The surface covered by this nanobody is formed by one face of a helix, the strands beside it and nearby loops, and it mixes nonpolar side chains with several lysines. The target is a putative Se/S carrier protein-like domain-containing protein from Clostridium.

Target sequence: MEVCDDKYIMVIASNSQATYLYNELMKKGINVEFISTPAKISSGCSKSIIFNSKDTKEIVLEVKNIKIKIDGIYNMVKNDKDYNYIKI

Starting nanobody: QVQLAESGGGLVQPGGSLRLSCSASGGYLFIETMGWYRQAPGKQRELVASIDLFSGDTTNYADSVKGRFTISRDNVEKRVYLEMNNLKPEDTAVYYCNAKLLWNEYWGQGTQVTVSS

Predicted complex (target, then binder):
């Protein structure tokens, strides 16, 4: 179990902003995973970015600098074959 | 789930000094701004001092405390401090630590500061 480990998921309010952020991070060489927001977090059709904790400061600063609206960031906790999400 | 814990409050004579401390756990890296607010009996909660953790520790102070109070932070210990000097009876209040994230805001439980003879 990788509790307090090092993976976070950022839920982004706008799908177009999520795509934009994803592309900007990839241009900077920051490897993240772009997925549909897990149902455990939200029943909506929003997008999320999974990132490693080592990239936290750069990602959060990018979100602030380009003024992307986010719904939150969650710590990802692996539980057997699935994940639980703890909102920060 | 950022958790904030204040310490350092107490009773002090006018002209005295106190140092408040606030520790942050559960998400320190995501905190954009930390600060101290105070609320005296019968008054609204007011900003005392804040520090912007994302932009080089830019500080902001209420006019009533400028020159007497100093806010600072320790990234290793994940703490924010309020050094309070030349305390006056008007500074008597419950002081609350505050943390602002881009999507959420957290408050401590508060610590009482009483300035009295």

All structures here are computed, and every outcome reflects a prediction about the interface, not a measurement of affinity. Numbering runs sequentially along each chain and follows no antibody scheme.

The starting design is the first baseline, the best design so far, on which each variant is built and against which it is judged. Its CDR1 places F30 among target residues Y8, F51, T56, V60, I73 and I88, and pairs E32 with the target's K64. F54 in CDR2 rests on the helix, while L101, L102 and W103 in CDR3 reach the helix and the target's C-terminal region. Changes always refer to the binder.

With L101→E, predicted affinity decreases sharply. Leucine lies against the target's I88, whereas the glutamate variant yields no reliable bound structure. A charge is probably costly beside this nonpolar side chain.

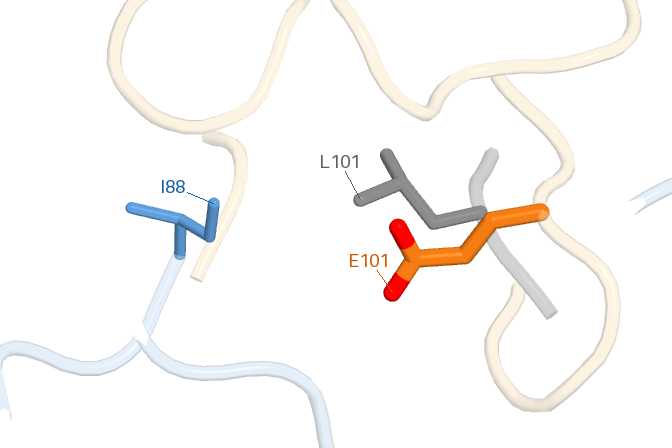
L101→E is shown near target I88, with the old side chain gray, the new one orange and target residues blue, as in all close-ups. Dashes in these pictures mark polar contacts in a single prediction; the text counts only contacts that most of the models share.

F30→V + L101→P ranks far worse, and the complex cannot be modelled with confidence. Valine is much smaller than the ring that spans the target's Y8, F51 and V60, and proline constrains the CDR3 backbone near target I88. Either could be responsible.

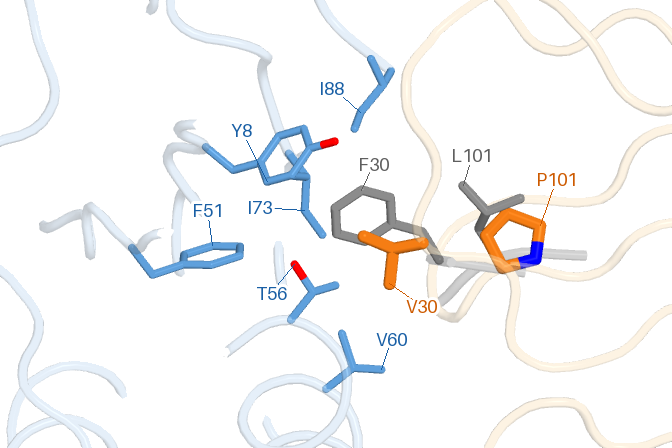
F30→V + L101→P is shown with target Y8, F51, T56, V60, I73 and I88.

L29→Y leaves the prediction essentially level. Both side chains at this CDR1 position only graze the target's T56, so the ring apparently finds little to do. A backbone hydrogen bond from binder Q1 to target K87 disappears without evident cost, and the baseline stands.

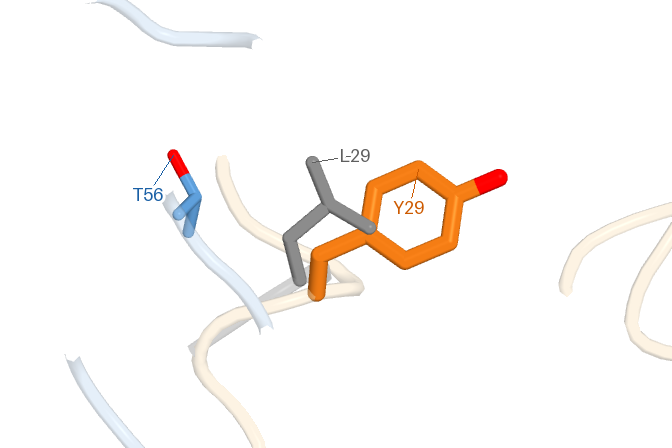
L29→Y is shown beside target T56.

L29→D + L101→F comes out ahead in the prediction and becomes the baseline. Aspartate accepts a hydrogen bond from the target's Y8 and settles against T56, while phenylalanine reaches target I73 as well as I88. Binder F54 gains a backbone hydrogen bond to target K57, and binder W103 leaves target I70, G72 and I73. Both new side chains suit their partners, but their shares of the gain cannot be separated here.

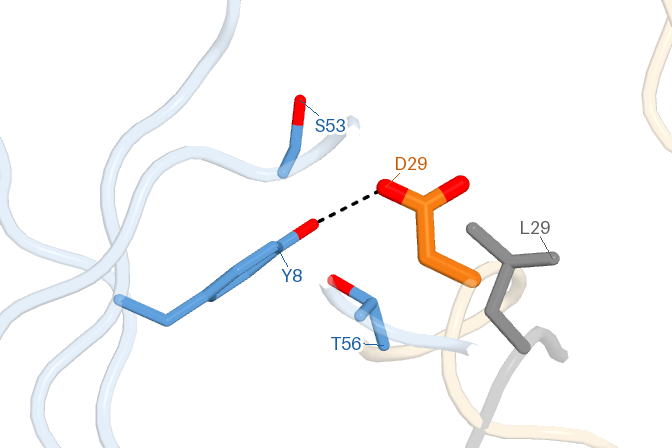
L29→D is shown with target Y8, S53 and T56.

For F30→L, the predicted effect is negative. Leucine still touches the target's Y8, F51, T56 and I88 but no longer reaches V60 or I73. Being nonpolar seems insufficient in a pocket that takes a whole ring to span.

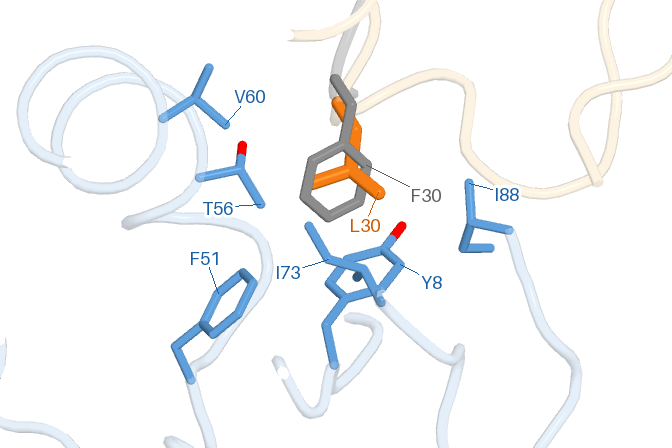
F30→L is shown among target Y8, F51, T56, V60, I73 and I88.

F101→Y ranks about the same as the baseline. Tyrosine hydrogen-bonds to the backbone of target I88, but the nonpolar contacts with I73 and I88 are lost. The exchange appears even, and phenylalanine stays.

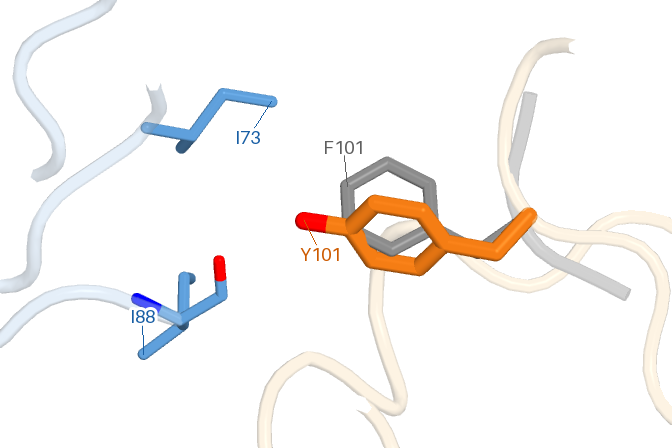
F101→Y is shown near target I73 and I88.

F30→R underperforms badly in silico. No dependable binding mode emerges, probably because the largely nonpolar pocket around the target's F51, V60 and I73 offers no acidic partner for a buried positive charge.

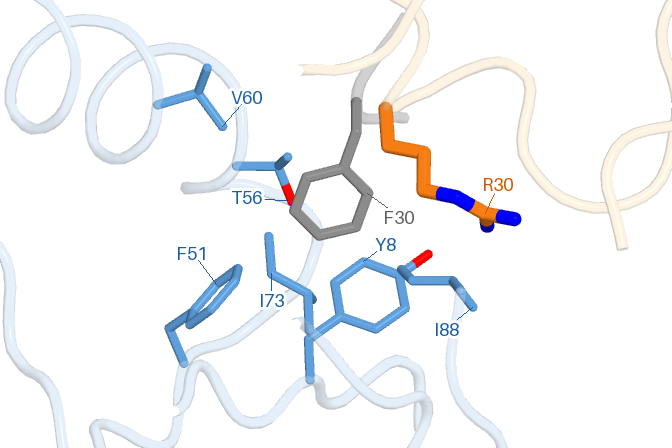
F30→R is shown with target Y8, F51, T56, V60, I73 and I88.

F54→Y comes out behind in the prediction. The ring still lies on the target's K57, V60 and L61, but the backbone hydrogen bond to K57 is gone, as is the contact between binder E32 and target V60. The added hydroxyl gains no partner and may nudge CDR2 out of position.

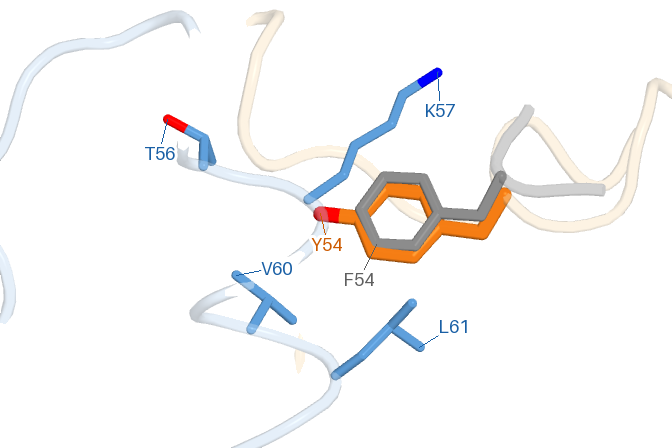
F54→Y is shown with target T56, K57, V60 and L61.

With F101→N, predicted affinity decreases. The small amide makes no lasting contact where phenylalanine covers the target's I73 and I88. Binder L102 and W103 pick up target V63 and I73, respectively, but this apparently does not replace a bulky side chain at 101.

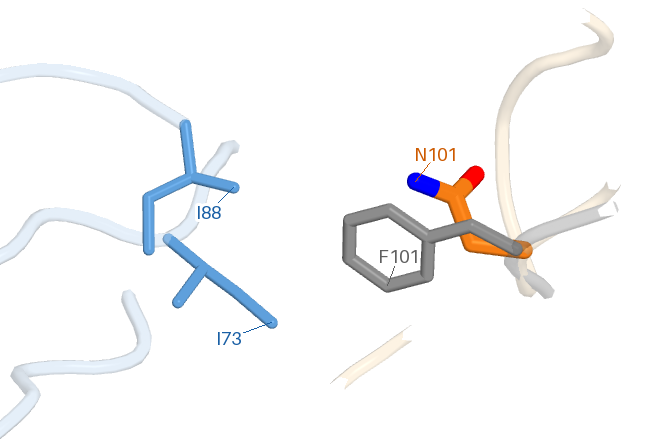
F101→N is shown near target I73 and I88.

F30→N ranks much worse, leaving the placement of the binder uncertain. Asparagine is both short and polar, so it would be expected to leave the pocket around target F51 and V60 underfilled while giving up its hydrogen bonds to water.

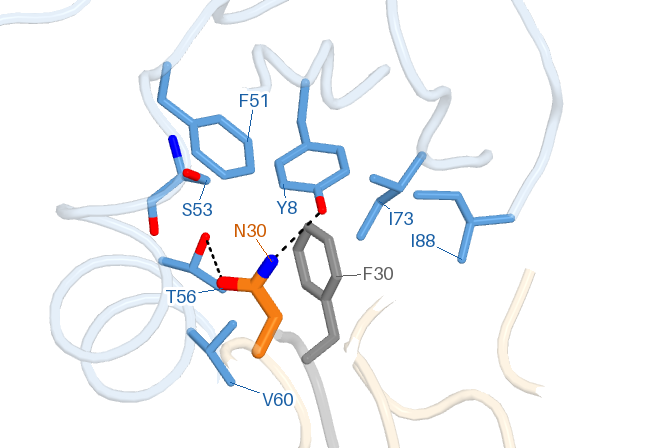
F30→N is shown with target Y8, F51, S53, T56, V60, I73 and I88.

D52→N outperforms the baseline in silico and is carried forward. Neither residue at this CDR2 position touches the target consistently. Binder E32 loses its nonpolar contacts with target V60 and K64 while keeping its salt bridge. The contacts do not explain the gain.

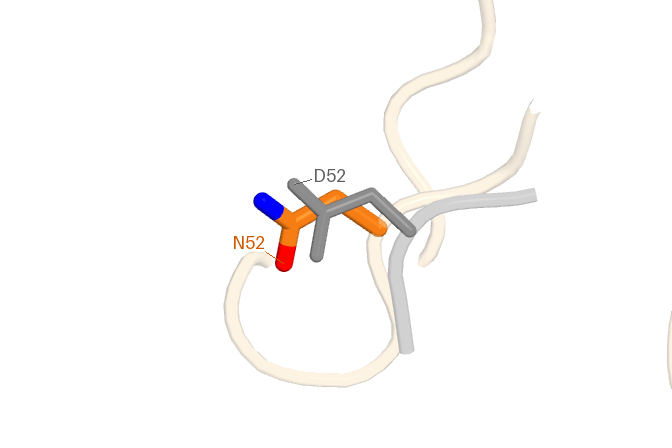
D52→N is shown with no target residue close enough to be drawn.

For D29→L + W103→F, the predicted effect is neutral, and neither change is kept. Leucine gives up the hydrogen bond to the target's Y8 and touches target E2 instead. Phenylalanine lies on target V63, K64 and K67, just as tryptophan does in the current baseline. A loss at one position could be masking a gain at the other.

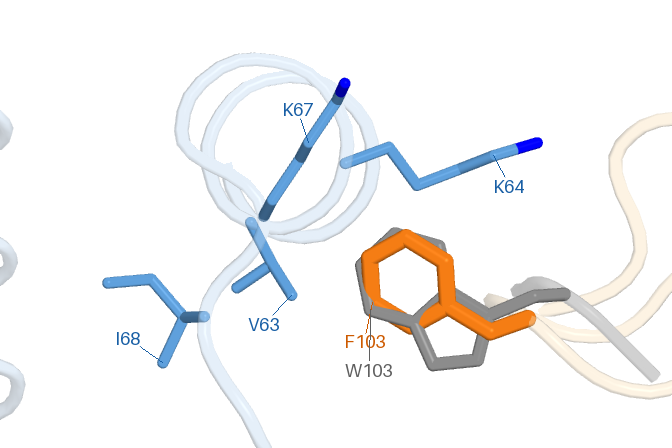
W103→F is shown with target V63, K64, K67 and I68.

With W103→Y, predicted affinity increases, giving a new baseline. Tyrosine keeps a ring against the target's K64 and K67, adds contact with I68, and hydrogen-bonds to the backbone of V63 and I68. Where a helix ends, backbone groups are often left without partners, and a well-placed hydroxyl can satisfy them. This probably accounts for the gain.

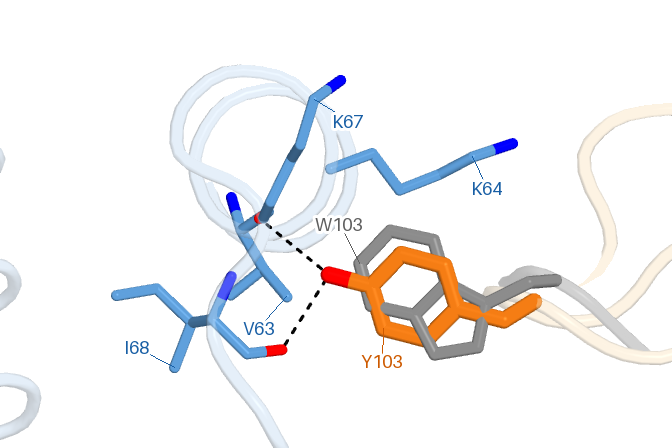
W103→Y is shown with target V63, K64, K67 and I68.

E32→M falls far behind in the prediction. Methionine lies against the target's V60 and K64 but cannot form glutamate's salt bridge with K64. Binder D29, F54 and Y103 also lose contacts, which suggests that the charge pair helps hold all three loops in place.

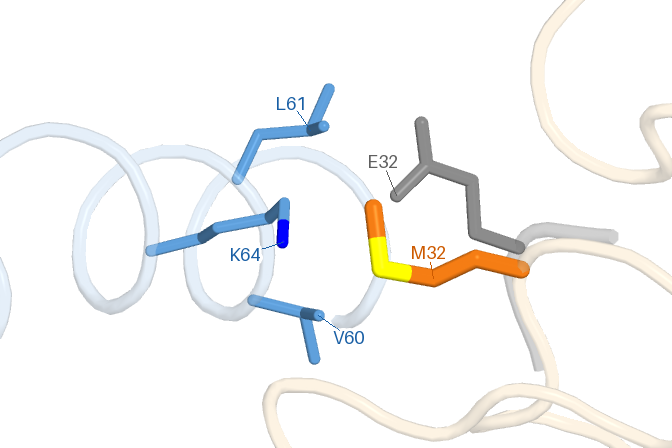
E32→M is shown with target V60, L61 and K64.

G26→R + F30→W ranks worse. Glycine only brushes the target's I88, whereas arginine hydrogen-bonds to the backbone of K87. Tryptophan keeps the pocket contacts and adds target M10, although binder D29 no longer rests against target Y8. A crowded pocket or a less flexible CDR1 could each outweigh the added contacts.

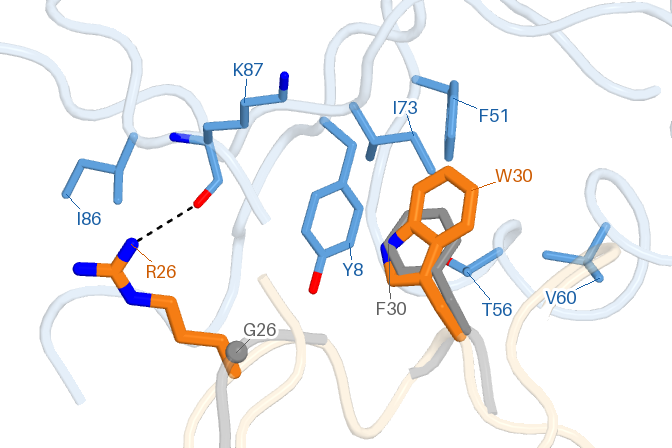
G26→R + F30→W is shown with target Y8, F51, T56, V60, I73, I86 and K87.

D29→M underperforms in silico. Methionine retains contact with the target's T56 but loses all interaction with Y8, including the hydrogen bond. Made alone, this change supports a real role for the aspartate as an acceptor at the pocket's rim.

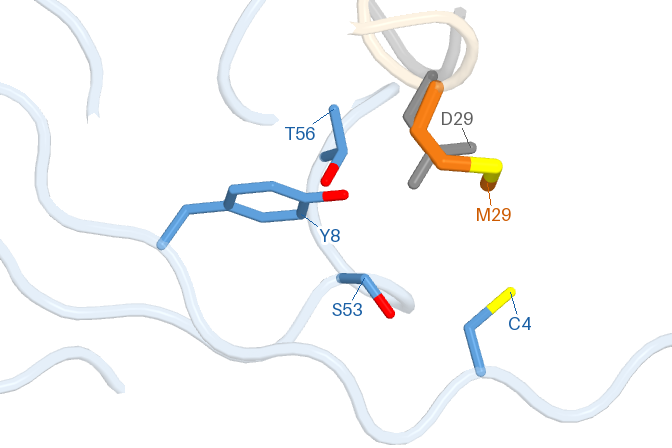
D29→M is shown with target C4, Y8, S53 and T56.

The predicted effect of G27→P + L102→V is strongly negative. Proline presses on the target's I88, which glycine hardly reaches, and valine keeps leucine's contact with target V60. However, binder D29 loses its hydrogen bond to target Y8, and binder Y103 shifts toward target I70 and I73, losing its bond to V63. Either change may distort its loop enough to displace these polar groups.

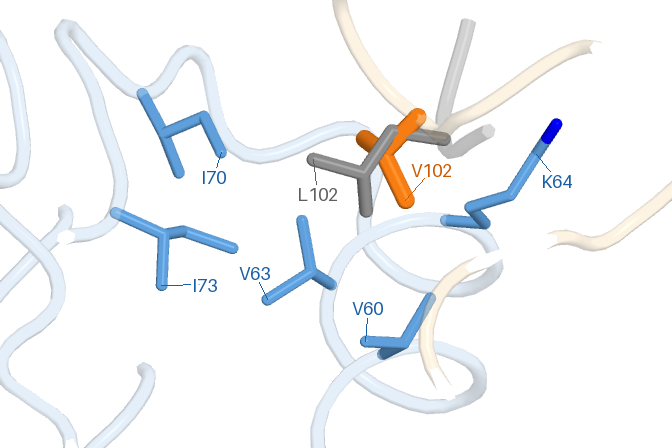
L102→V is shown with target V60, V63, K64, I70 and I73.

With F54→I + Y103→V, predicted affinity decreases steeply. Isoleucine retains only the target's L61, losing V60 and K57, while valine makes none of tyrosine's contacts at the helix end. Binder D29 also lets go of target Y8. Both branched side chains seem too short to replace rings, though their separate costs are unknown.

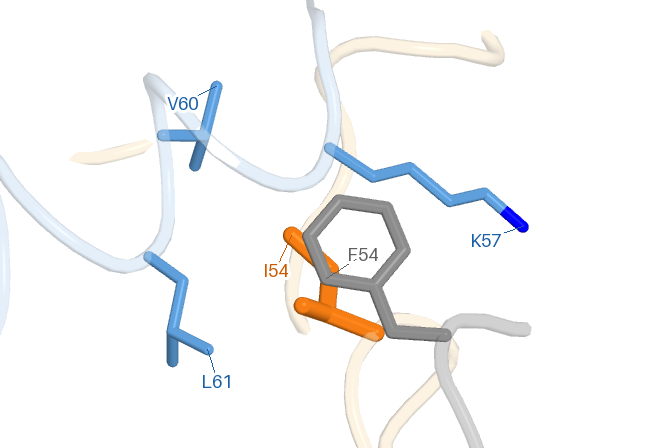
F54→I is shown with target K57, V60 and L61.

The best design overall carries L29→D + D52→N + L101→F + W103→Y. It ranks far better than the start, and its interface is predicted with confidence.

Final nanobody: QVQLAESGGGLVQPGGSLRLSCSASGGYDFIETMGWYRQAPGKQRELVASINLFSGDTTNYADSVKGRFTISRDNVEKRVYLEMNNLKPEDTAVYYCNAKFLYNEYWGQGTQVTVSS

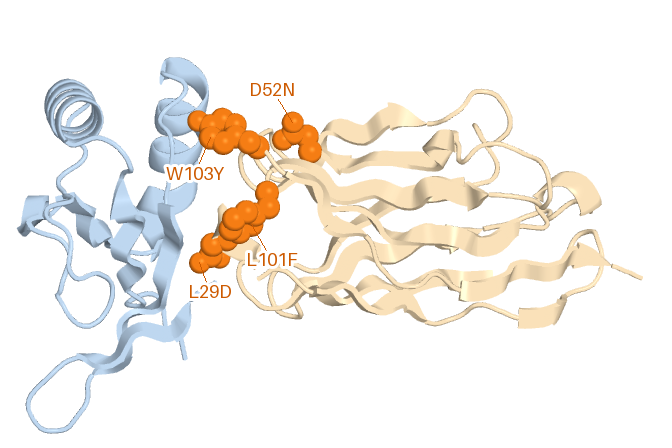
The final complex is shown with the target pale blue, the binder pale orange and side chains that differ from the start as orange spheres.

For this target, the predictions favor aromatic contacts framed by a few precise polar ones. Binder F30 fills the pocket formed by target Y8, F51, T56, V60 and I73, and F54 covers the helix at K57, V60 and L61. Position 101 suits a bulky side chain near target I73 and I88, with phenylalanine and tyrosine about equal, while L102 rests on target V60. The favored polar groups are binder D29 for target Y8, binder E32 for target K64, and the hydroxyl of binder Y103 for the backbone at the helix end. Asparagine is preferred to aspartate at binder position 52, for reasons the contacts leave open.

The predictions argue against smaller or charged residues at binder position 30, glutamate or asparagine at 101, a hydroxyl on the ring at 54, and trading the salt bridge at 32 for nonpolar contact. Proline in the contacting loops, tryptophan at 30 and short branched residues at 54, 102 or 103 also warrant caution, although each appears only alongside another change.